The starting design is a helical minibinder of 87 residues, set against a Dabb family protein from Acidobacteriota. Every structure here is a model, and each verdict comes from a calculation on the interface, not from measured affinity.

Target sequence: MIRHIVLFKFNSNVTEAERAAVVAGFKAMPAAIAEIRDLEAGLNVVASPRAYDLALIVTFANRQDLERYVTHPAHLPAAQRGIDACAHIVSVDYETMH

Starting design: SEPVEEFFRRYKDQRPESGEYTASKVYLLLTAIAALLLYGAPREAIEEGRKALERLEAEDYSGWSEADRAYYEELARAVRELFEENS

The two are predicted to dock like this:
Amino acid sequence: MIRHIVLFKFNSNVTEAERAAVVAGFKAMPAAIAEIRDLEAGLNVVASPRAYDLALIVTFANRQDLERYVTHPAHLPAAQRGIDACAHIVSVDYETMH
Amino acid sequence: SEPVEEFFRRYKDQRPESGEYTASKVYLLLTAIAALLLYGAPREAIEEGRKALERLEAEDYSGWSEADRAYYEELARAVRELFEENS
């Protein structure tokens, strides 16, 4: 399995409604993208100097499925929404047995 | 309508702007161009994709980190290879 984790920090002017739209866009992807084995998206609930605002966690069977996800038509607008709303985006991709 | 074509049409005119543009926006544009080719978009859309790639290749990346420039080159190369395979 491949686990894809992305952390987002929103621009200061991004509203609660816009944040919710970004989350909803990610949560809509599994219905359209068969390569997604599991998906979580959630807003941060603990304030700290190190905290980001939104986590996206996606699980794929293998690297090829991750690559197909990246170019998938349903991913592009969801990714854009996140990218446009955020000052900082970081990610990690790692192998897992689960 | 074709979701990839519609996304690309709207996104292709976004350009780096001082203080607002991130490397991620350029990477997503390259990804959208790749998607046009992988999903068999009409010739006109693929031509617009090629023009967008040429515009990106003419942009100034001197302010980017070495890592961001290297990843740009990797993605741009992959897109060029897709054009060659579909010519």
């Amino acid at each position: 399995m491949i686990r894809h984790i992305v952390l987002f920090k929103f621009n200061s002017n991004v509203t609660e409604a816009e944040r919710a739209a970004v989350v909803a866009g990610f949560k809509a992807m599994p219905a359209a993208i068969a390569e997604i084995r599991d998906l979580e998206a959630g807003l941060n609930v603990v304030a700290s100097p190190r905290a980001y605002d939104l986590a996206l966690i996606v699980t794929f069977a293998n690297r090829q499925d991750l690559e197909r996800y990246v170019t998938h038509p349903a991913h592009l607008p969801a990714a854009q929404r996140g990218i446009d709303a955020c000052a900082h985006i970081v990610s990690v991709d790692y192998e897992t047995m689960h | 309508s074709e979701p990839v074509e519609e996304f690309f049409r709207r996104y292709k005119d976004q350009r780096p702007e001082s203080g607002e543009y991130t490397a991620s926006k350029v990477y997503l544009l390259l990804t959208a161009i790749a998607a046009l080719l992988l999903y068999g978009a009409p010739r006109e859309a693929i031509e617009e994709g090629r023009k967008a790639l040429e515009r990106l290749e003419a942009e100034d990346y001197s302010g980017w980190s070495e890592a961001d420039r290297a990843y740009y080159e990797e993605l741009a190369r992959a897109v060029r290879e897709l054009f060659e395979e579909n010519s």

The binder lays two helices across a largely helical patch of the target. From helix 1, Val4 meets the target's Pro73, Phe7 covers Leu76, Pro77 and Gln80, and Arg10 hydrogen-bonds to Gln80, which Tyr11 also touches. From helix 2, Ser24 and Lys25 rest against the target's Ile83, and Leu28 against Ala79, Gln80 and Ile83. Farther along, Thr31 meets Val70 and Thr71, Ala35 and Leu38 meet Thr71, and Tyr39 reaches Pro73.

Mutations are always in the binder. Each variant is made from and compared with the working design, the best so far.

What does S24N do in helix 2?

Prediction: The variant ranks better and becomes the working design. Like serine, asparagine lies against the target's Ile83. Its larger side chain may cover that residue more fully, though no new partner confirms this.

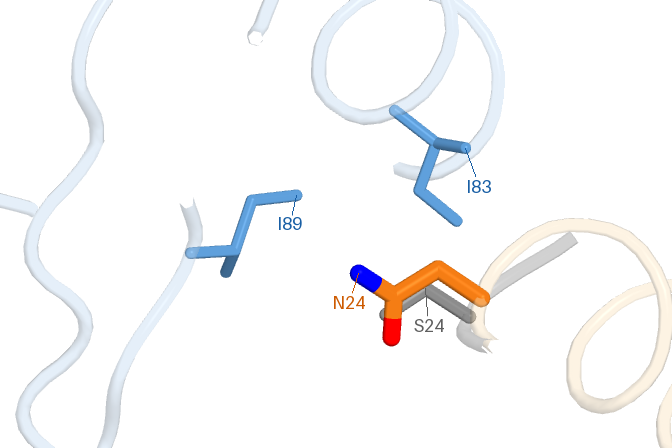
S24N beside the target's Ile83 and Ile89, with the old side chain gray, the new one orange and target residues blue. Only one of the repeated predictions is pictured each time, with dashes for its possible hydrogen bonds; the text follows the consensus of the predictions, so the two can differ.

How does Q14E/N24S/T31N/E54K fare?

Prediction: It is a far poorer predicted binder. The working design's Gln14 hydrogen-bonds to the target's Gln80; Glu14 keeps that bond but puts a negative charge near Asp84, a plausible source of repulsion. Ser24 undoes the earlier mutation, and Asn31 keeps Val70 but loses Thr71, while the binder's Leu28 gains Leu76. Position 54, in helix 3, stays off the interface. No single mutation can be blamed.

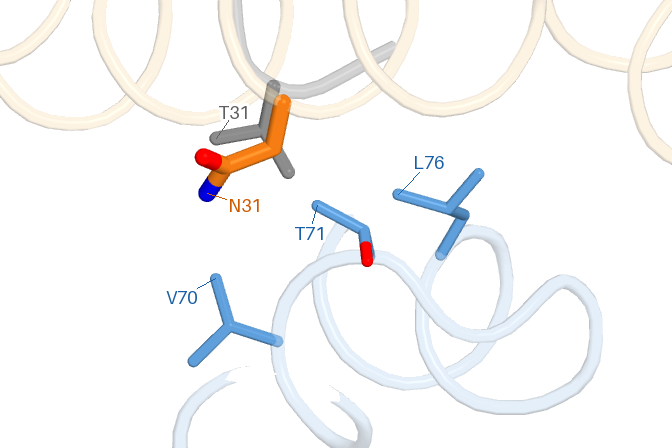
T31N with the target's Val70, Thr71 and Leu76.

What follows from L28N/T31I/A35E/Y39H, all in helix 2?

Prediction: The variant is predicted to bind much more weakly. The binder sits differently: Asn28 leaves the target's Ala79 and Gln80 to lie against Ile83 and Ile89, Ile31 loses contact, Glu35 moves from Thr71 to Val70, and His39 trades Pro73 for a hydrogen bond to Glu67. Making the central leucine polar may contribute, but its effect is not isolated.

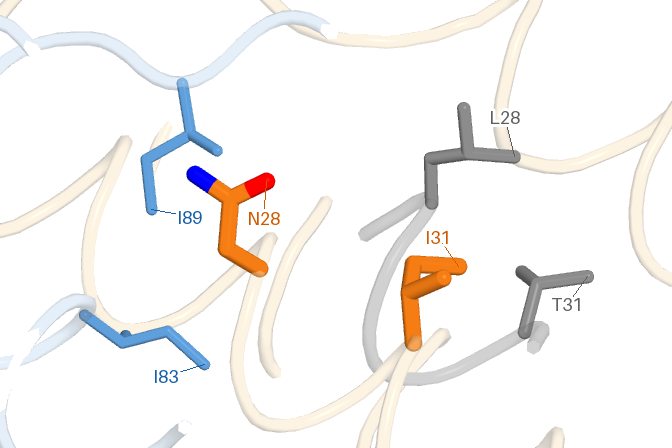
L28N and T31I with the target's Ile83 and Ile89, the old binder overlaid on the new pose.

What about T31Y alone?

Prediction: The ranking is essentially unchanged, so Thr31 stays. Tyrosine keeps the target's Val70 and gives up Thr71, while the binder's Leu28 picks up Leu76. The position apparently has room for a ring, with gains and losses perhaps cancelling.

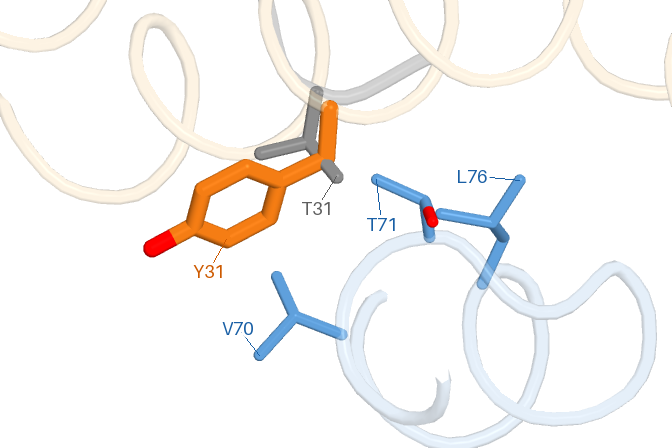
T31Y with the target's Val70, Thr71 and Leu76.

How does Q14R play out in helix 1?

Prediction: The mutation is computed to be strongly unfavorable. The hydrogen bond to the target's Gln80 disappears, arginine finds no lasting partner, and the binder shifts. A positive charge might seem suited to the nearby Asp84, but glutamine's shorter, neutral amide appears to fit better.

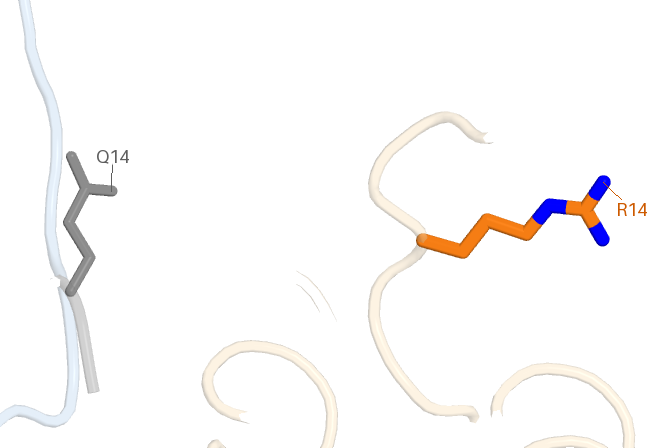
Q14R, with the old binder overlaid on the new pose and no target residue near enough to draw.

What happens with Y39G?

Prediction: This variant ranks far worse. Tyr39 lay against the target's Pro73, and with glycine the binder can no longer be placed reliably. Aromatic rings stack well on proline, whereas glycine offers no side chain and tends to loosen helices; either could matter.

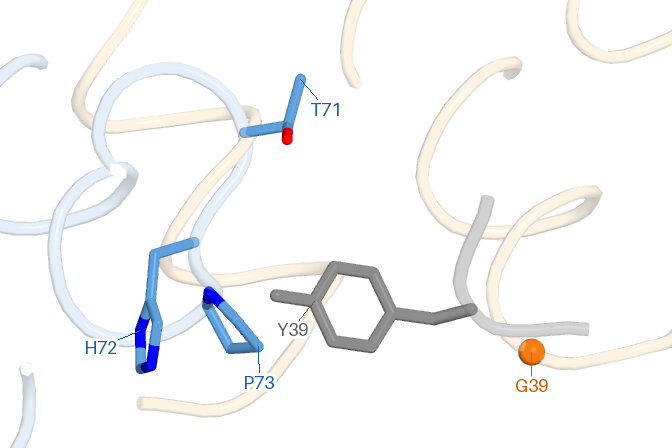
Y39G with the target's Thr71, His72 and Pro73, the variant overlaid on the earlier design's pose.

Where does T31A/A35S/L38Y/Y39L lead?

Prediction: It is predicted to bind far worse. The original residues together covered the target's Val70, Thr71 and Pro73. The variant's placement is too uncertain to reveal new contacts or show which replacement is responsible.

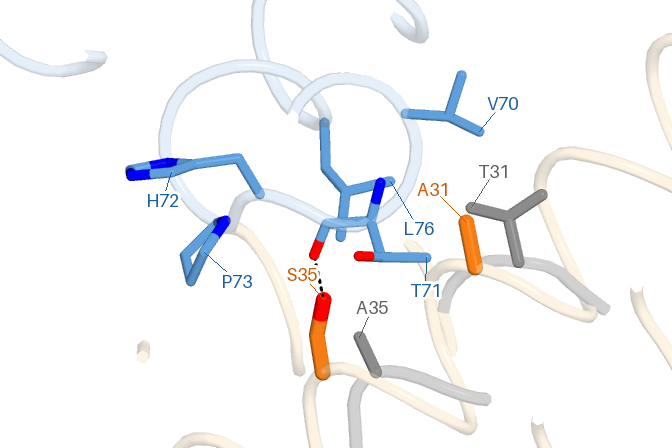
T31A and A35S with the target's Val70, Thr71, His72, Pro73 and Leu76.

What is the effect of V4Y, early in helix 1?

Prediction: The result is a much poorer predicted binder. Valine sat against the target's Pro73, and with tyrosine no dependable arrangement emerges. The ring may be too bulky here.

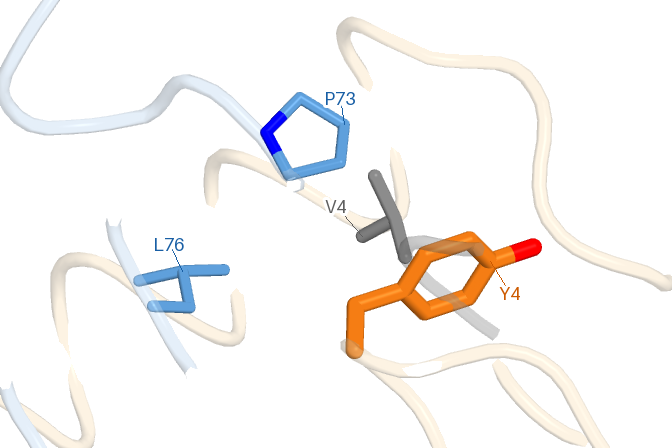
V4Y with the target's Pro73 and Leu76.

How does R15L, in the same helix, compare?

Prediction: It is predicted to bind more tightly and becomes the working design. Neither arginine nor leucine holds a contact with the target, so the contacts do not explain the gain. An effect within the binder is possible.

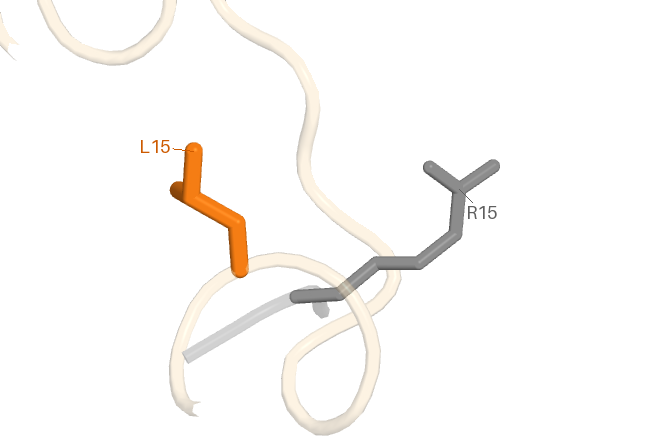
R15L, with no target residue near enough to draw.

What comes of L28F?

Prediction: The variant ranks much worse. Phenylalanine keeps leucine's partners on the target, Ala79, Gln80 and Ile83, and adds Leu76, but the binder's Asn24 loses Ile83. The rigid ring may prop that part of helix 2 away, so reaching more residues need not mean fitting better.

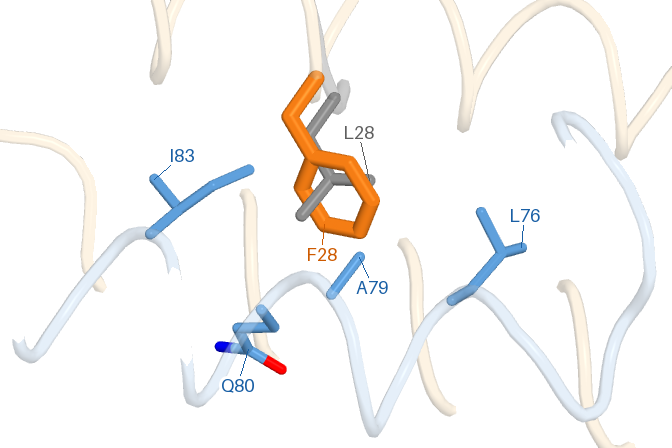
L28F with the target's Leu76, Ala79, Gln80 and Ile83.

And what of K25Q?

Prediction: It is computed to be highly unfavorable. Lys25 only grazes the target's Ile83 and Asp84, and glutamine loses even that. Lysine's positive charge may help by attracting Asp84, since electrostatics can act without close packing.

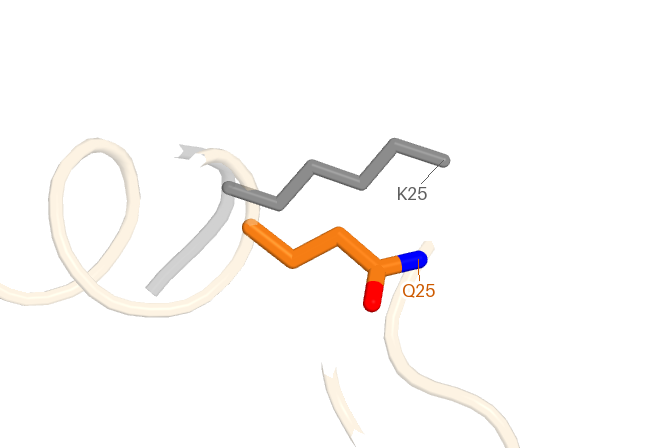
K25Q, with the old binder overlaid on the new pose and no target residue near enough to draw.

What does V4L do?

Prediction: It ranks about level with the working design, which keeps Val4. Leucine also rests on the target's Pro73, and the binder's Arg10 regains a hydrogen bond to Gln80. Taken with V4Y, this suggests room for a modest aliphatic side chain but not a large ring.

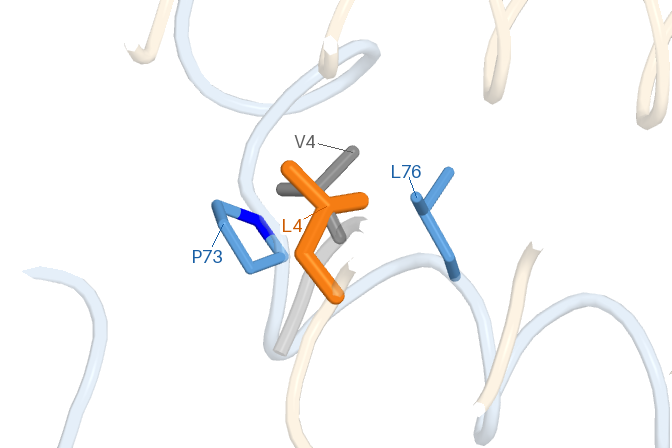
V4L with the target's Pro73 and Leu76.

How does N24D/T31L/L37V/Y39R turn out?

Prediction: The variant is predicted to bind worse. Asp24 still meets the target's Ile83, but Leu31 only brushes Val70, Thr71 and Leu76, against which threonine now sits firmly. Position 37 touches the target in neither design. Arg39 keeps the tyrosine's current partners, His72 and Pro73, and adds a hydrogen bond to the backbone of Arg68, while the binder's Leu28 gains Leu76. The cost may lie in the new negative charge or the looser fit at position 31.

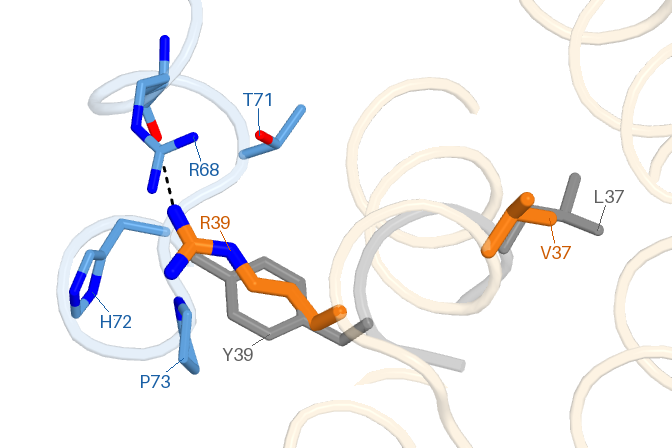
Y39R and L37V with the target's Arg68, Thr71, His72 and Pro73.

What happens with P3S/P16L/T31Y/Y39R?

Prediction: This is a better predicted binder, and all four mutations enter the working design. Arg39 again lies along the target's His72 and Pro73 and bonds to the Arg68 backbone, where a carbonyl would suit its guanidinium group. Tyr31 keeps Val70 but loses Thr71 and Leu76. Elsewhere in the binder, Arg10 bonds to Gln80 and Leu38 leaves Thr71.

Ser3, in a loop, skims Pro73 as proline did. Position 16 stays clear of the target, though replacing its proline may steady helix 1. The credit belongs to the set: T31Y alone made no difference earlier, and Y39R has also appeared in a poorer variant.

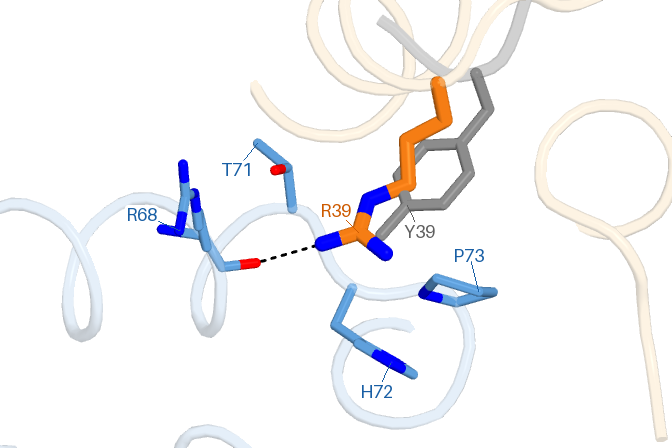
Y39R with the target's Arg68, Thr71, His72 and Pro73.

What does N24D do by itself?

Prediction: It is predicted to bind far more weakly. Asparagine lay against the target's Ile83, and with aspartate the complex becomes uncertain. The two are similar in shape, which points to charge, poorly suited to a hydrophobic residue next to Asp84. This could also account for some of the loss in the earlier variant carrying Asp24.

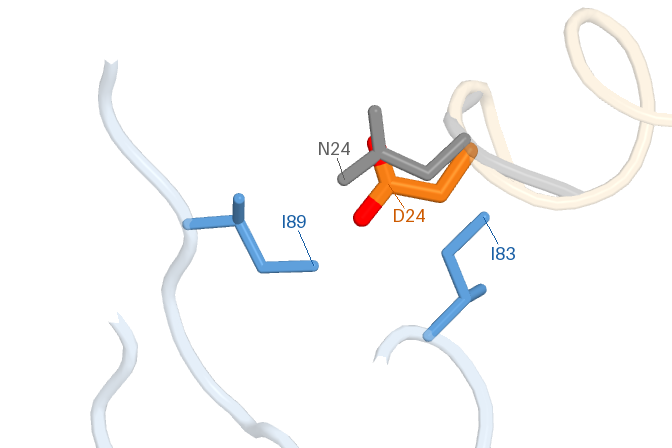
N24D with the target's Ile83 and Ile89, the variant overlaid on the earlier design's pose.

How does Q14N/L28F/A35H/R39V compare?

Prediction: It ranks far worse, with no trustworthy placement on the target. It replaces the residues that bonded to Gln80 and the Arg68 backbone, and enlarges those facing Ala79 and Thr71. L28F was already unfavorable alone, but the share of each mutation here is unknown.

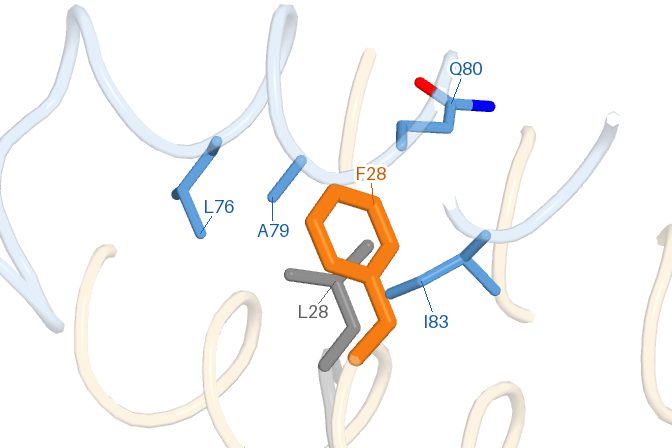
L28F with the target's Leu76, Ala79, Gln80 and Ile83.

The best design overall carries P3S/R15L/P16L/S24N/T31Y/Y39R. It ranks far better than the start, and its interface is modelled with confidence.

Final design: SESVEEFFRRYKDQLLESGEYTANKVYLLLYAIAALLLRGAPREAIEEGRKALERLEAEDYSGWSEADRAYYEELARAVRELFEENS

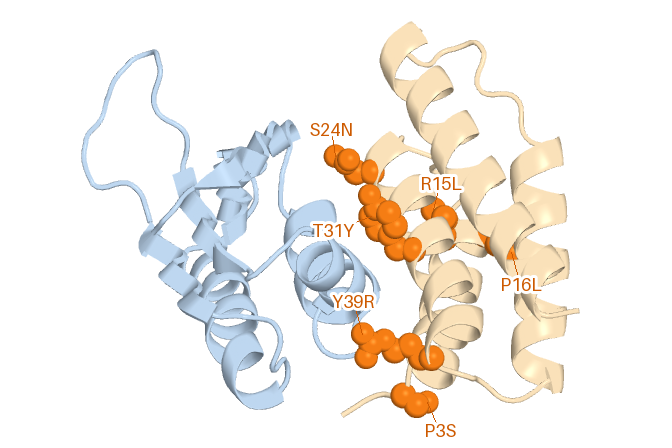
The whole final complex, with the target pale blue, the binder pale orange and side chains that differ from the start as orange spheres.

For this target, the predictions favor hydrophobic cover along the helix from Leu76 to Ile83, supplied by the binder's Phe7 and Leu28, with leucine preferred to phenylalanine at 28. The target's Gln80 is met by Tyr11 and by hydrogen bonds from Arg10 and Gln14, where glutamine does best among the residues tried. Near the target's Ile83 and Asp84, they favor neutral asparagine at binder position 24 and lysine at 25, and argue against acidic residues at 24 and possibly 14.

Around the target's Pro73, they favor valine or leucine at binder position 4 and a substantial side chain at 39: tyrosine, or an arginine that also reaches the Arg68 backbone. Threonine or tyrosine serves at 31 against the target's Val70, and Ala35 remains against Thr71, though it was never changed alone. Away from the interface, leucine is favored over arginine at 15. The clearest things to avoid, by these predictions, are tyrosine at 4, arginine at 14, aspartate at 24, phenylalanine at 28, glycine at 39 and exchanging Lys25 for glutamine.